The starting design is a nanobody (VHH) against a YHS domain-containing protein from Actinomycetes; the sequence shown may be one domain of it. Both the complexes and the outcomes described here are computed from models, not measured at the bench. Numbering runs sequentially along each chain.

Target sequence: MAHEHNHDHGHEHAHGGHSHTPAAAPGEELAQCPVMPGSMAVKAEAEAAGLVREYEGTTYYLCCDACAPMFDADPAQYVGA

Starting binder sequence: QVQLQESGGGLVQPGGSLRLSCAASGSISSNHMMGWYRQTPGNQRELVATINDYYPPFYADSLKGRFTISRENAENTVYLQMNSLKPEDTAIYYCKYHEESEYYRPAEYWGQGTQVTVSS

In silico complex, binder last:
């Protein structure tokens, strides 16, 4: 009870109308792109753009148009990382 | 913002060589993918080659080992060495920069293009 607490509403909201752009809007799901591992793909956008692949029972979501031919040419190269 | 400056295009005889350059400047991410595309009138841009920080360069199968992409680390410049050029390689060549982003909406930037003409 002693911890009635301090809600943690510091000044992090003071980013001048800017928030960290969330990786996804509410309800959007993300997946790491195997071709560019520091980037996330929005699953729904990847599906709409034809950037989804199945390989060895796993579904992969790609973040860009060049990623698709790269993945298709040698999926094993990208999934083993 | 990223700006791309392409150079190195021109007129060359079949069997000849050209080296294209693309210098990226502005807000360069620590990891990114750069690549070359080409386009002929009435057609979609065709991927030629890409290079990133994670994997060996990628080349479209239609090139049959005639082109090499490379990068000069300190200057964010990529090159496309094109050897054994054929008339069918005639196109506008575009550089593309694809930034890596933790925020799932990475920006893409295109150069203005440089004309390569292979003609006897």
């Amino acid at each position: 009870m002693a911890h009635e607490h301090n809600h943690d509403h510091g000044h992090e909201h003071a980013h001048g109308g800017h928030s960290h752009t969330p990786a996804a809007a509410p309800g959007e799901e993300l997946a790491q792109c195997p071709v560019m591992p520091g980037s996330m793909a929005v699953k729904a956008e990847a599906e709409a753009a034809g950037l989804v692949r199945e390989y060895e029972g796993t579904t992969y979501y790609l973040c860009c148009d060049a990623c698709a031919p790269m993945f298709d040419a040698d999926p094993a190269q990208y999934v083993g990382a | 913002q990223v700006q791309l400056q392409e150079s190195g295009g021109g007129l060359v005889q079949p069997g000849g060589s050209l080296r294209l350059s693309c210098a990226a400047s502005g807000s360069i991410s620590s990891n990114h993918m750069m690549g070359w595309y080409r386009q002929t009138p009435g057609n979609q841009r065709e991927l030629v080659a890409t290079i990133n920080d994670y994997y060996p360069p990628f080349y479209a199968d239609s090139l049959k080992g005639r082109f090499t992409i490379s990068r000069e680390n300190a200057e964010n410049t990529v090159y496309l060495q094109m050897n054994s050029l054929k008339p069918e390689d005639t196109a506008i060549y575009y550089c593309k920069y694809h930034e890596e982003s933790e925020y799932y909406r990475p920006a893409e930037y295109w150069g203005q293009g440089t004309q390569v003409t292979v003609s006897s």

In the starting model, CDR2 lies over a target helix and a nearby loop. Binder Phe58 sits against target Pro69 and Met70, Tyr54 against Pro37, and Tyr55 against Val35, Gln77 and Tyr78, with a side-chain hydrogen bond to the backbone of Pro34. CDR3 covers the other side: His98 meets Met36 and Cys64, Tyr104 fills an apolar patch including Ala23, Leu30 and Val42, and Arg105 forms salt bridges with Glu28 and Glu45. This is the first parent sequence; a candidate replaces it only by ranking higher.

## Trial 1: N52R and F58I

In CDR2, Asn52 hydrogen-bonds to the backbone of target Val35, while Phe58 rests on Pro69 and Met70. Can a long cation and a branched aliphatic chain take over?

Result: The candidate is expected to reduce affinity sharply, so the parent sequence stays. Neither new side chain is placed reliably, so its contacts can't be read. One possible reason is that isoleucine lacks the flat aromatic face of phenylalanine, but the arginine may be equally to blame.

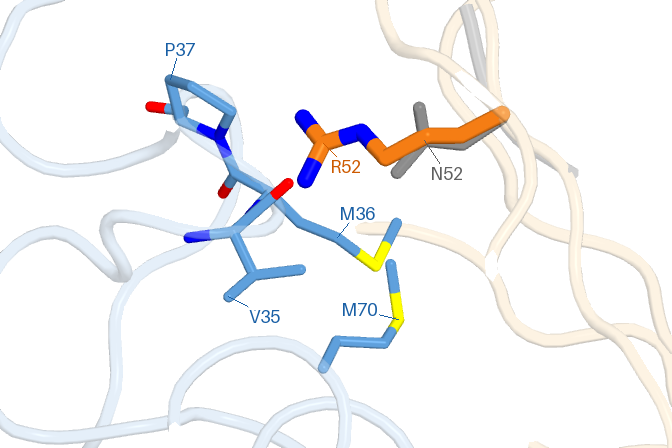
Binder substitution N52R laid onto the earlier pose, with the old side chain gray, the new one orange and target residues Val35, Met36, Pro37 and Met70 blue. The close-ups each come from a single predicted structure, whose polar contacts are dashed; the text counts only contacts that most of the models share.

## Trial 2: Y54S and Y104T

Tyr54 in CDR2 covers target Pro37; Tyr104 in CDR3 reaches Pro22, Ala23, Ala24, Leu30 and Val42. What happens when both tyrosines become small and polar?

Result: This candidate ranks lower, and the parent sequence is kept. Ser54 has no lasting contact, and Thr104 only grazes Thr21 and Met40. New contacts from Tyr103 to Ala23 and Pro106 to Cys63 don't make up the difference, probably because two large aromatic surfaces are gone.

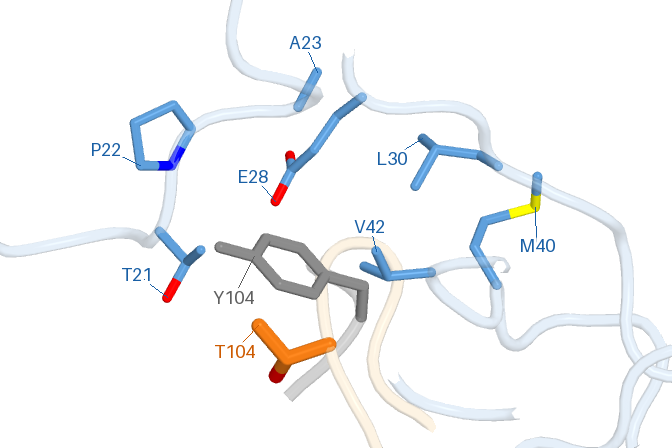
Binder substitution Y104T near target residues Pro22, Ala23, Leu30, Met40 and Val42.

## Trial 3: N52S and F58Y

The same two CDR2 positions as in the first trial now receive gentler replacements. Does the interface need the Asn52 hydrogen bond to Val35, and will Phe58 accept a hydroxyl?

Result: The pair is predicted to be neutral, and the parent sequence stays. Ser52 makes no steady contact, yet Tyr58 still covers Pro69 and Met70. Keeping an aromatic ring at 58 likely helps preserve the binding surface.

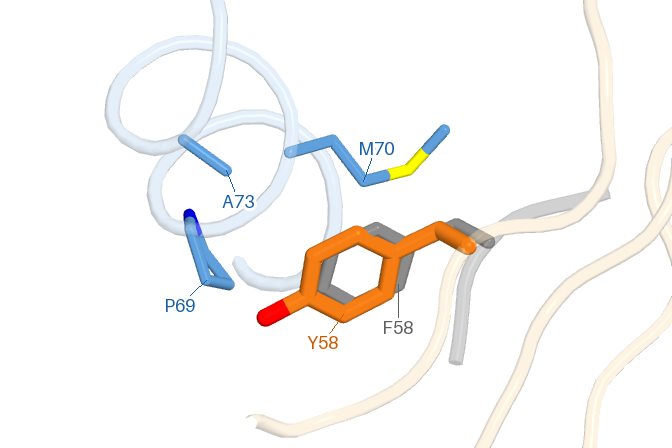
Binder substitution F58Y beside target residues Pro69, Met70 and Ala73.

## Trial 4: F58V and Y103G

Phe58 again starts against Pro69 and Met70. Tyr103, in CDR3, only brushes Thr21, Pro22 and Ala23. Can the interface spare both rings?

Result: The substitutions are predicted to destabilize the complex, leaving the parent sequence in place. Neither replacement has a dependable modelled position. Valine offers less surface than phenylalanine, a plausible cause, though the loss of Tyr103 is not separated from it.

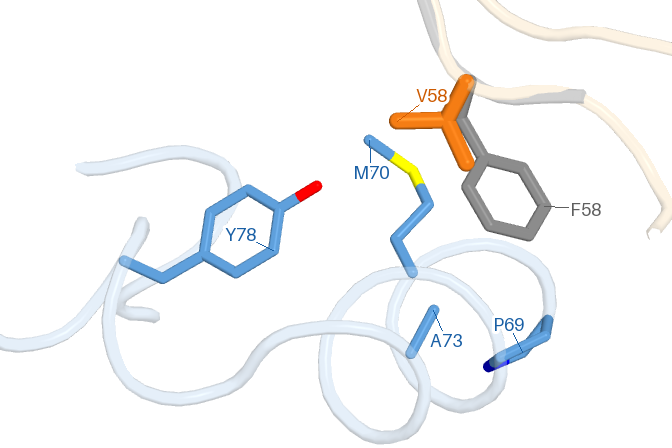
Binder substitution F58V laid onto the earlier pose, near target residues Pro69, Met70, Ala73 and Tyr78.

## Trial 5: Y55L and K96S

Tyr55 combines its hydrogen bond to the Pro34 backbone with contacts to Val35, Gln77 and Tyr78. Lys96, at the start of CDR3, has no steady target contact. Is leucine's greasy bulk enough at 55?

Result: The candidate is expected to reduce affinity, and the parent sequence remains. Leu55 keeps only Tyr78, and Ser96 touches nothing steadily. The binder also shifts, losing the Asn52 hydrogen bond and the His98 contact with Met36, while Pro106 gains Cys63. Leucine cannot replace tyrosine's hydrogen bond, which may contribute.

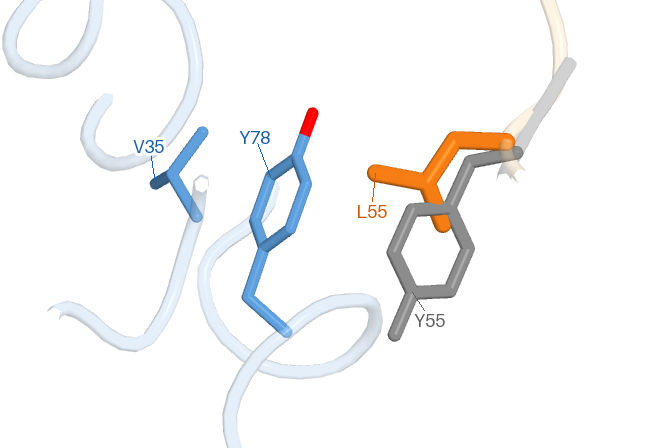
Binder substitution Y55L, with the old binder laid onto the new pose, near target residues Val35 and Tyr78.

## Trial 6: M34I and E100G

Met34, in CDR1, makes no steady target contact. Glu100, in CDR3, lies against Met36 and Gly38 and hydrogen-bonds to the Gly38 backbone. What follows if that acidic side chain disappears while residue 34 changes shape?

Result: The pair is predicted to be beneficial, and this candidate becomes the parent sequence. Ile34 still has no steady contact, and Gly100 stays only loosely near Met36 and Ser39. Elsewhere, Asn31 hydrogen-bonds to the Pro37 backbone, Tyr55 reaches Pro37, and Ser101 pairs backbone to backbone with Met40; Tyr104 loses Pro22. Glycine's small size may let the loop settle closer, but the two substitutions are not separated.

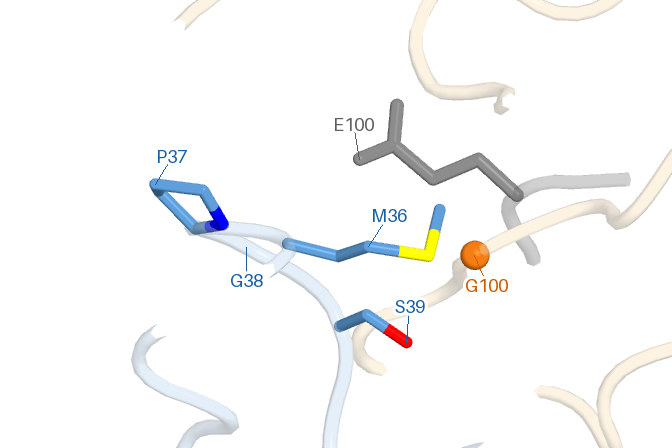
Binder substitution E100G near target residues Met36, Pro37, Gly38 and Ser39.

## Trial 7: T50I and Y104F

Thr50 in CDR2 touches target Met70. In the current model, Tyr104 lies against His20 and Thr21. Does more grease at 50, with the hydroxyl removed at 104, change anything?

Result: Affinity is expected to stay about the same, so the parent sequence holds. Ile50 adds Ala66 to its Met70 contact, while Phe104 sits loosely near Ala23, Ala24 and Val42. His98 trades Met36 for Ala66, Leu47 loses Ala66, and Glu102 loses its packing against Gly38. Retaining the ring at 104 may help explain the tolerance.

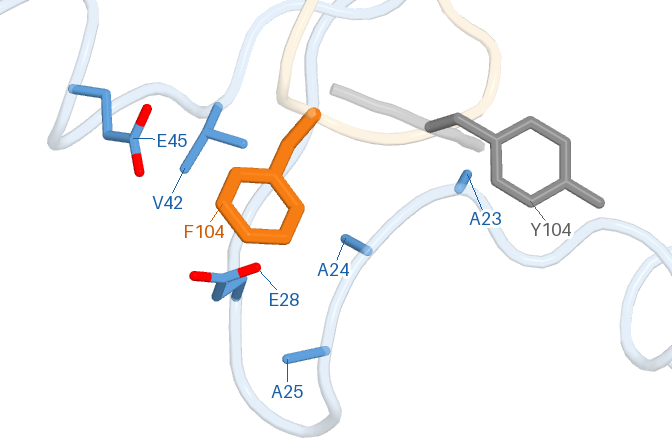
Binder substitution Y104F, with the old binder laid onto the new pose, near target residues Ala23, Ala24, Glu28, Val42 and Glu45.

## Trial 8: N52D and P106L

Asn52 now has only loose contact with Val35, Met36 and Met70, and Pro106 in CDR3 is just within reach of Met40. Can a charge at 52 and a larger apolar chain at 106 improve on that?

Result: No clear change is predicted, and the parent sequence stays. Asp52 lies loosely near Met70, whereas Leu106 settles against Met36, Cys63 and Cys64. Arg105 also packs along Glu45, but Tyr55 loses Val35. The added apolar contact may be offset by that loss.

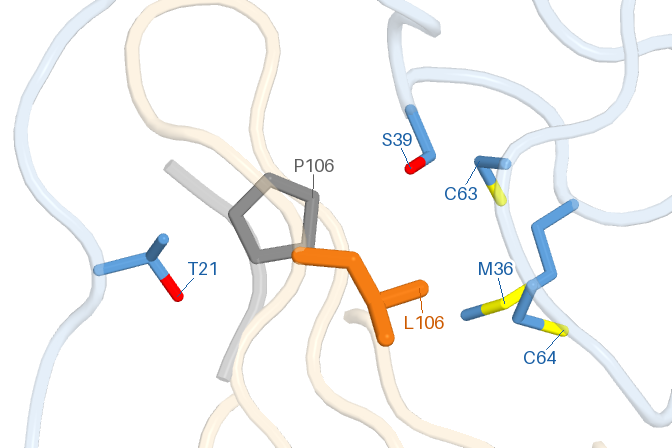
Binder substitution P106L, with the old binder laid onto the new pose, near target residues Met36, Ser39, Cys63 and Cys64.

## Trial 9: N52K and Y103G

Asn52 still has only loose contacts. Tyr103 pairs with target Ala23 through the backbone. Would lysine find a partner at 52, and does 103 need its side chain?

Result: This candidate ranks lower than the parent sequence, which is retained. Lys52 lies against Met36, and Gly103 keeps the backbone pairing with Ala23. Met33 gains Ala66, but Tyr54 loses Pro37, and Tyr55 loses both Val35 and its Pro34 hydrogen bond. Lysine's length and charge may disturb its tyrosine neighbors, though Y103G could also contribute.

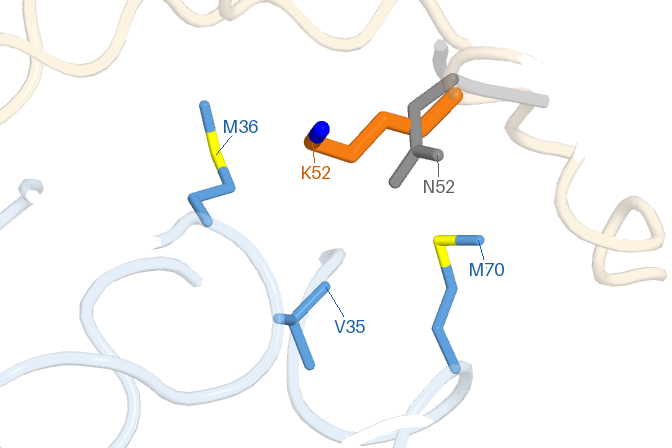
Binder substitution N52K near target residues Val35, Met36 and Met70.

## Trial 10: G100V and R105D

Gly100 lies loosely near Met36 and Ser39, and Arg105 holds a salt bridge with target Glu45. What if 100 regains bulk and 105 reverses its charge?

Result: The pair is predicted to be deleterious, and the parent sequence remains. Val100 does touch Gly38 and Ser39, but Asp105 has no steady contact, and Glu102 loses its backbone pairing with Gly38. Placing a negative charge near acidic Glu45 is a likely problem, although Val100 may also matter.

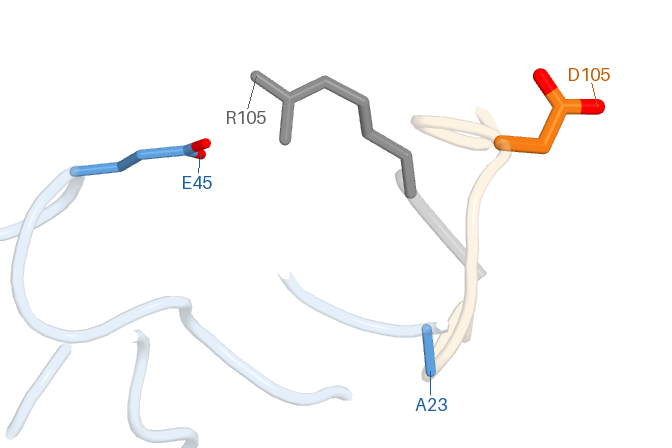
Binder substitution R105D near target residues Ala23 and Glu45.

## Trial 11: F58Y and R105L

Phe58 covers Pro69 and Met70; Arg105 again forms its salt bridge with Glu45. Can leucine, which is uncharged, stand in for the arginine?

Result: The candidate is predicted to be neutral, and the parent sequence is unchanged. Tyr58 adds Ala73 to its contacts, Leu105 rests against Glu45, and Pro56 gains Gln77. Leucine loses the charge attraction but brings no repulsion, which may be why the change is tolerated here.

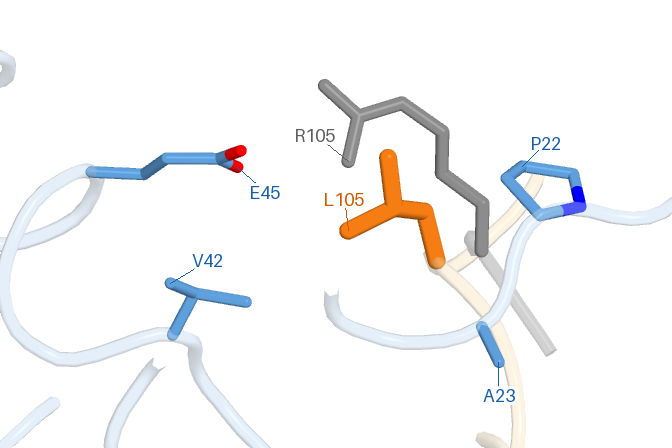
Binder substitution R105L near target residues Pro22, Ala23, Val42 and Glu45.

## Trial 12: E102Q

Glu102, in CDR3, pairs backbone to backbone with target Gly38 and lies against it. Does the negative charge on its side chain matter?

Result: It ranks level with the parent sequence, which therefore stays. Gln102 is only loosely near Gly38 and Met40, and the backbone pairing is no longer seen. The contacts alone don't explain why this loss leaves the prediction unchanged.

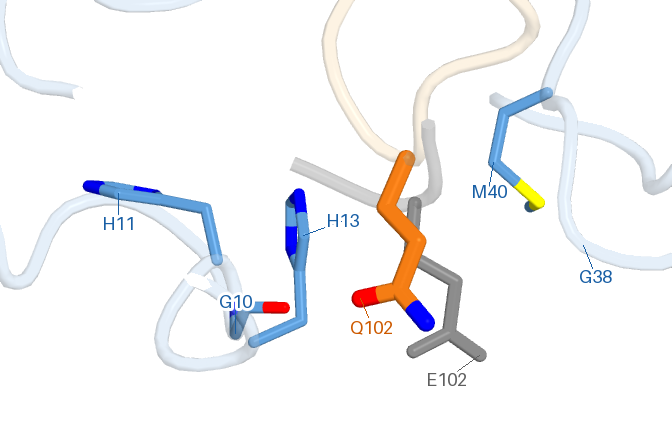
Binder substitution E102Q near target residues His11, His13, Gly38 and Met40.

## Trial 13: H98Y

His98 sits in the middle of CDR3's footprint, against Met36 and Cys64. What might a larger ring carrying a hydroxyl do there?

Result: This single substitution is expected to enhance affinity by a large margin, and the candidate becomes the parent sequence. Tyr98 keeps both contacts, adds Ala66 and hydrogen-bonds to Asp65. The pose shifts: Tyr104 gains Val42 and a hydrogen bond to Glu45, Pro106 gains Cys63, and Glu102 loses Gly38. Tyrosine probably suits this spot by joining aromatic surface to a polar group that can engage the acid.

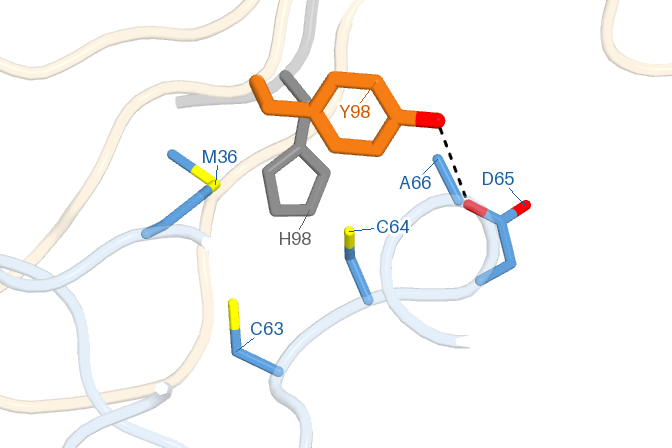
Binder substitution H98Y near target residues Met36, Cys63, Cys64, Asp65 and Ala66.

## Trial 14: Y55A and K96Q

Tyr55 now touches Val35, Pro37, Gln77 and Tyr78 and bonds to the Pro34 backbone. Lys96 has acquired a salt bridge with Asp65. How much rests on these two side chains?

Result: The pair is predicted to destabilize the complex severely, so the parent sequence stays. Ala55 is left with faint contact to Gln77 and Tyr78, and Gln96 has none that lasts. The pose shifts, and Tyr37 and Tyr98 both lose their hydrogen bonds to Asp65; Tyr98 also leaves Ala66. Loss of the large ring and of the positive charge may both contribute.

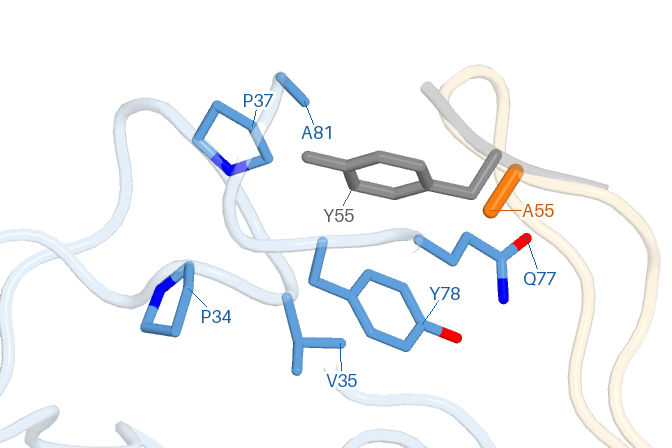
Binder substitution Y55A near target residues Pro34, Val35, Pro37, Gln77 and Tyr78.

## Trial 15: N52S and S101N

Asn52 is loosely near Val35 and Met70. Ser101 uses its backbone to bond with Ser39 and to pair with Met40. Can a longer amide side chain at 101 add something?

Result: The candidate ranks higher and becomes the parent sequence. Ser52 has no steady contact. Asn101 hydrogen-bonds through its side chain to the Pro22 backbone, while its own backbone pairs with Gly38 and bonds to Ser39. Tyr54 gains Met36 and Gly38, and Glu102 pairs with Gly38 again; Tyr104 loses its Glu45 hydrogen bond. The polar reach of Asn101 is a plausible source of the gain, but N52S is not ruled out.

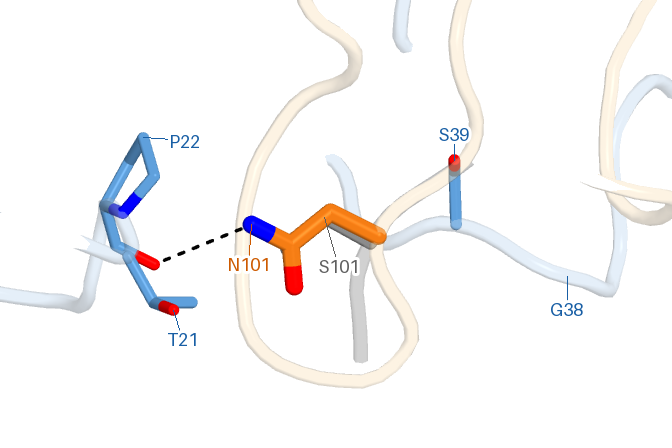
Binder substitution S101N near target residues Thr21, Pro22, Gly38 and Ser39.

## Trial 16: N101D and R105S

Asn101 holds the contacts just described, and Arg105 has its salt bridge with Glu45. Does an acid work at 101 while 105 loses its charge?

Result: Together the substitutions are expected to reduce affinity, and the parent sequence is kept. Asp101 retains its backbone bonds to Gly38 and Ser39 but loses Pro22. Ser105 makes only weak contacts around Glu45, and Tyr104 loses Pro22, Ala23 and a hydrogen bond to Glu28. The pair makes the binder more negative beside an acidic region, a likely but unisolated cause.

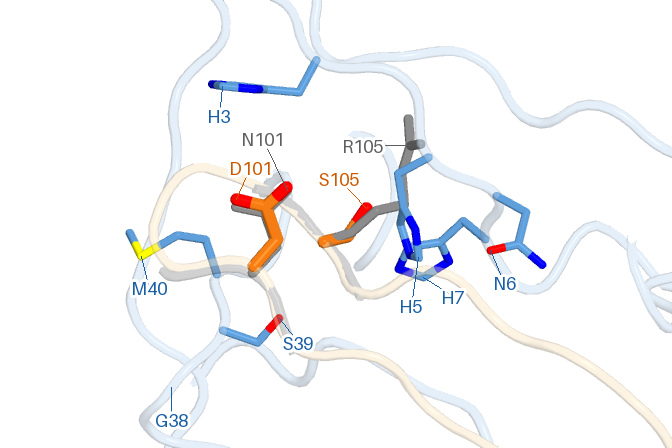
Binder substitutions N101D and R105S, with the old binder laid onto the new pose, near target residues His5, His7, Gly38, Ser39 and Met40.

## Trial 17: F58S

Phe58 now covers Pro69, Met70 and Ala73. With nothing else altered, can a small polar residue hold this place?

Result: The substitution is predicted to be strongly deleterious, and the parent sequence stays. Ser58 touches only Met70. Asn31 loses Gly38, and Tyr54 loses Met36 and Pro37. Serine is probably too small and polar to cover this apolar patch.

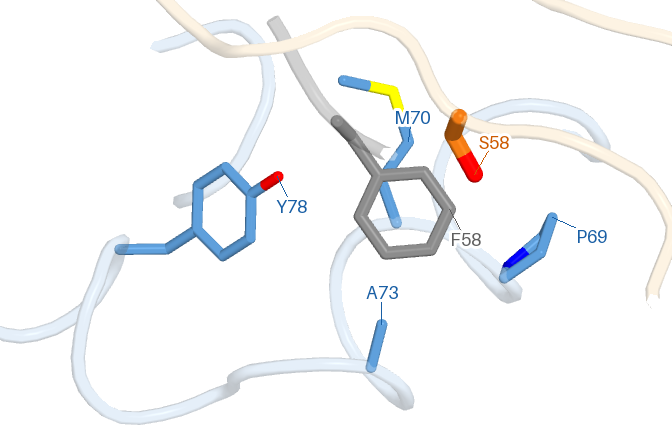
Binder substitution F58S near target residues Pro69, Met70, Ala73 and Tyr78.

## Trial 18: Y54G and Y98M

Tyr54 spans Met36, Pro37 and Gly38; Tyr98 covers Met36, Cys64 and Ala66 and bonds to Asp65. Can flexibility at 54 and a sulfur-containing chain at 98 replace them?

Result: The candidate ranks lower, so the parent sequence is retained. Gly54 has no steady contact. Met98 keeps Met36 and Cys64 but loses Ala66 and Asp65. Tyr37 now packs against Asp65, while Asn31 loses Gly38, and Tyr55 loses Val35 and its Pro34 bond. Methionine cannot supply tyrosine's hydroxyl, one likely factor beside the lost ring at 54.

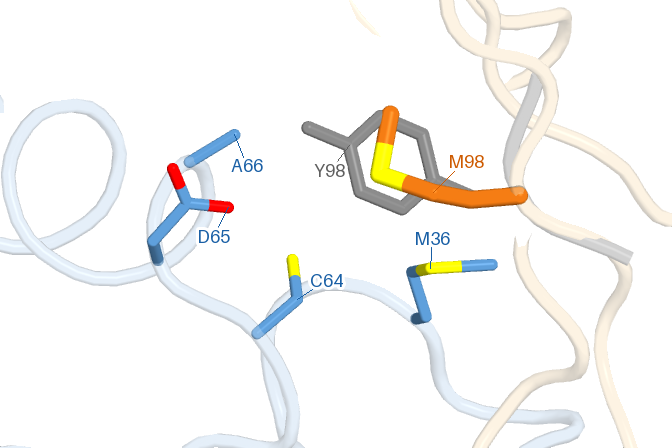
Binder substitution Y98M near target residues Met36, Cys64, Asp65 and Ala66.

## The best design and what this target wants

The overall best is the candidate from Trial 15, carrying M34I, N52S, H98Y, E100G and S101N. It is predicted to bind far better than the starting design.

Final binder sequence: QVQLQESGGGLVQPGGSLRLSCAASGSISSNHMIGWYRQTPGNQRELVATISDYYPPFYADSLKGRFTISRENAENTVYLQMNSLKPEDTAIYYCKYYEGNEYYRPAEYWGQGTQVTVSS

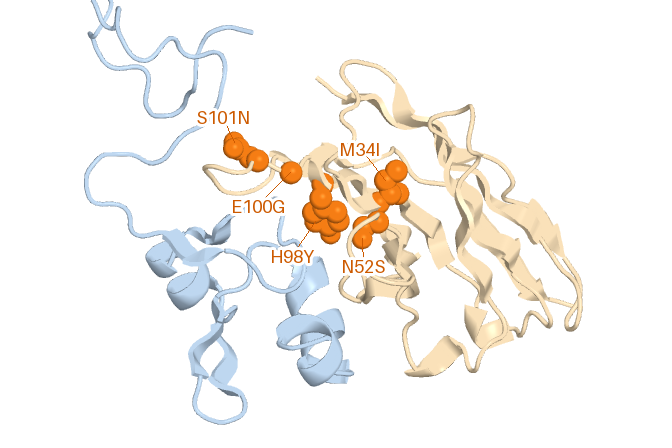
The whole final complex, with the target pale blue, the binder pale orange and the side chains that differ from the start shown as orange spheres.

The predictions favor aromatic side chains over the target's apolar surface. At 58, phenylalanine or tyrosine suits Pro69 and Met70; serine alone is strongly unfavorable, and isoleucine and valine appear only in pairs that rank lower. Position 98 gives the clearest gain: tyrosine covers Met36, Cys64 and Ala66 while bonding to Asp65. Tyrosines at 54 and 55 also look worth keeping, though their replacements were always tested in pairs. At 104, phenylalanine is tolerated in a pair, while threonine sits in a weaker one.

Charge matters near Glu45 and Asp65. Arginine at 105 and lysine at 96 offer matching positive charges. Leucine at 105 is tolerated alongside F58Y, whereas aspartate and serine there occur in poorer pairs. Binder Glu108 lies close to Asp65 with like charge, an unfavorable feature that remains untested.

In the CDR3 loop, glycine at 100 and asparagine at 101 belong to improved pairs, with individual credit unresolved. At 52, small serine is acceptable, while arginine and lysine appear only in weaker pairs. The predictions therefore favor keeping the aromatic contacts and nearby positive charges, and avoiding small replacements at 58, extra acids beside the target's acidic residues, and long cations at 52.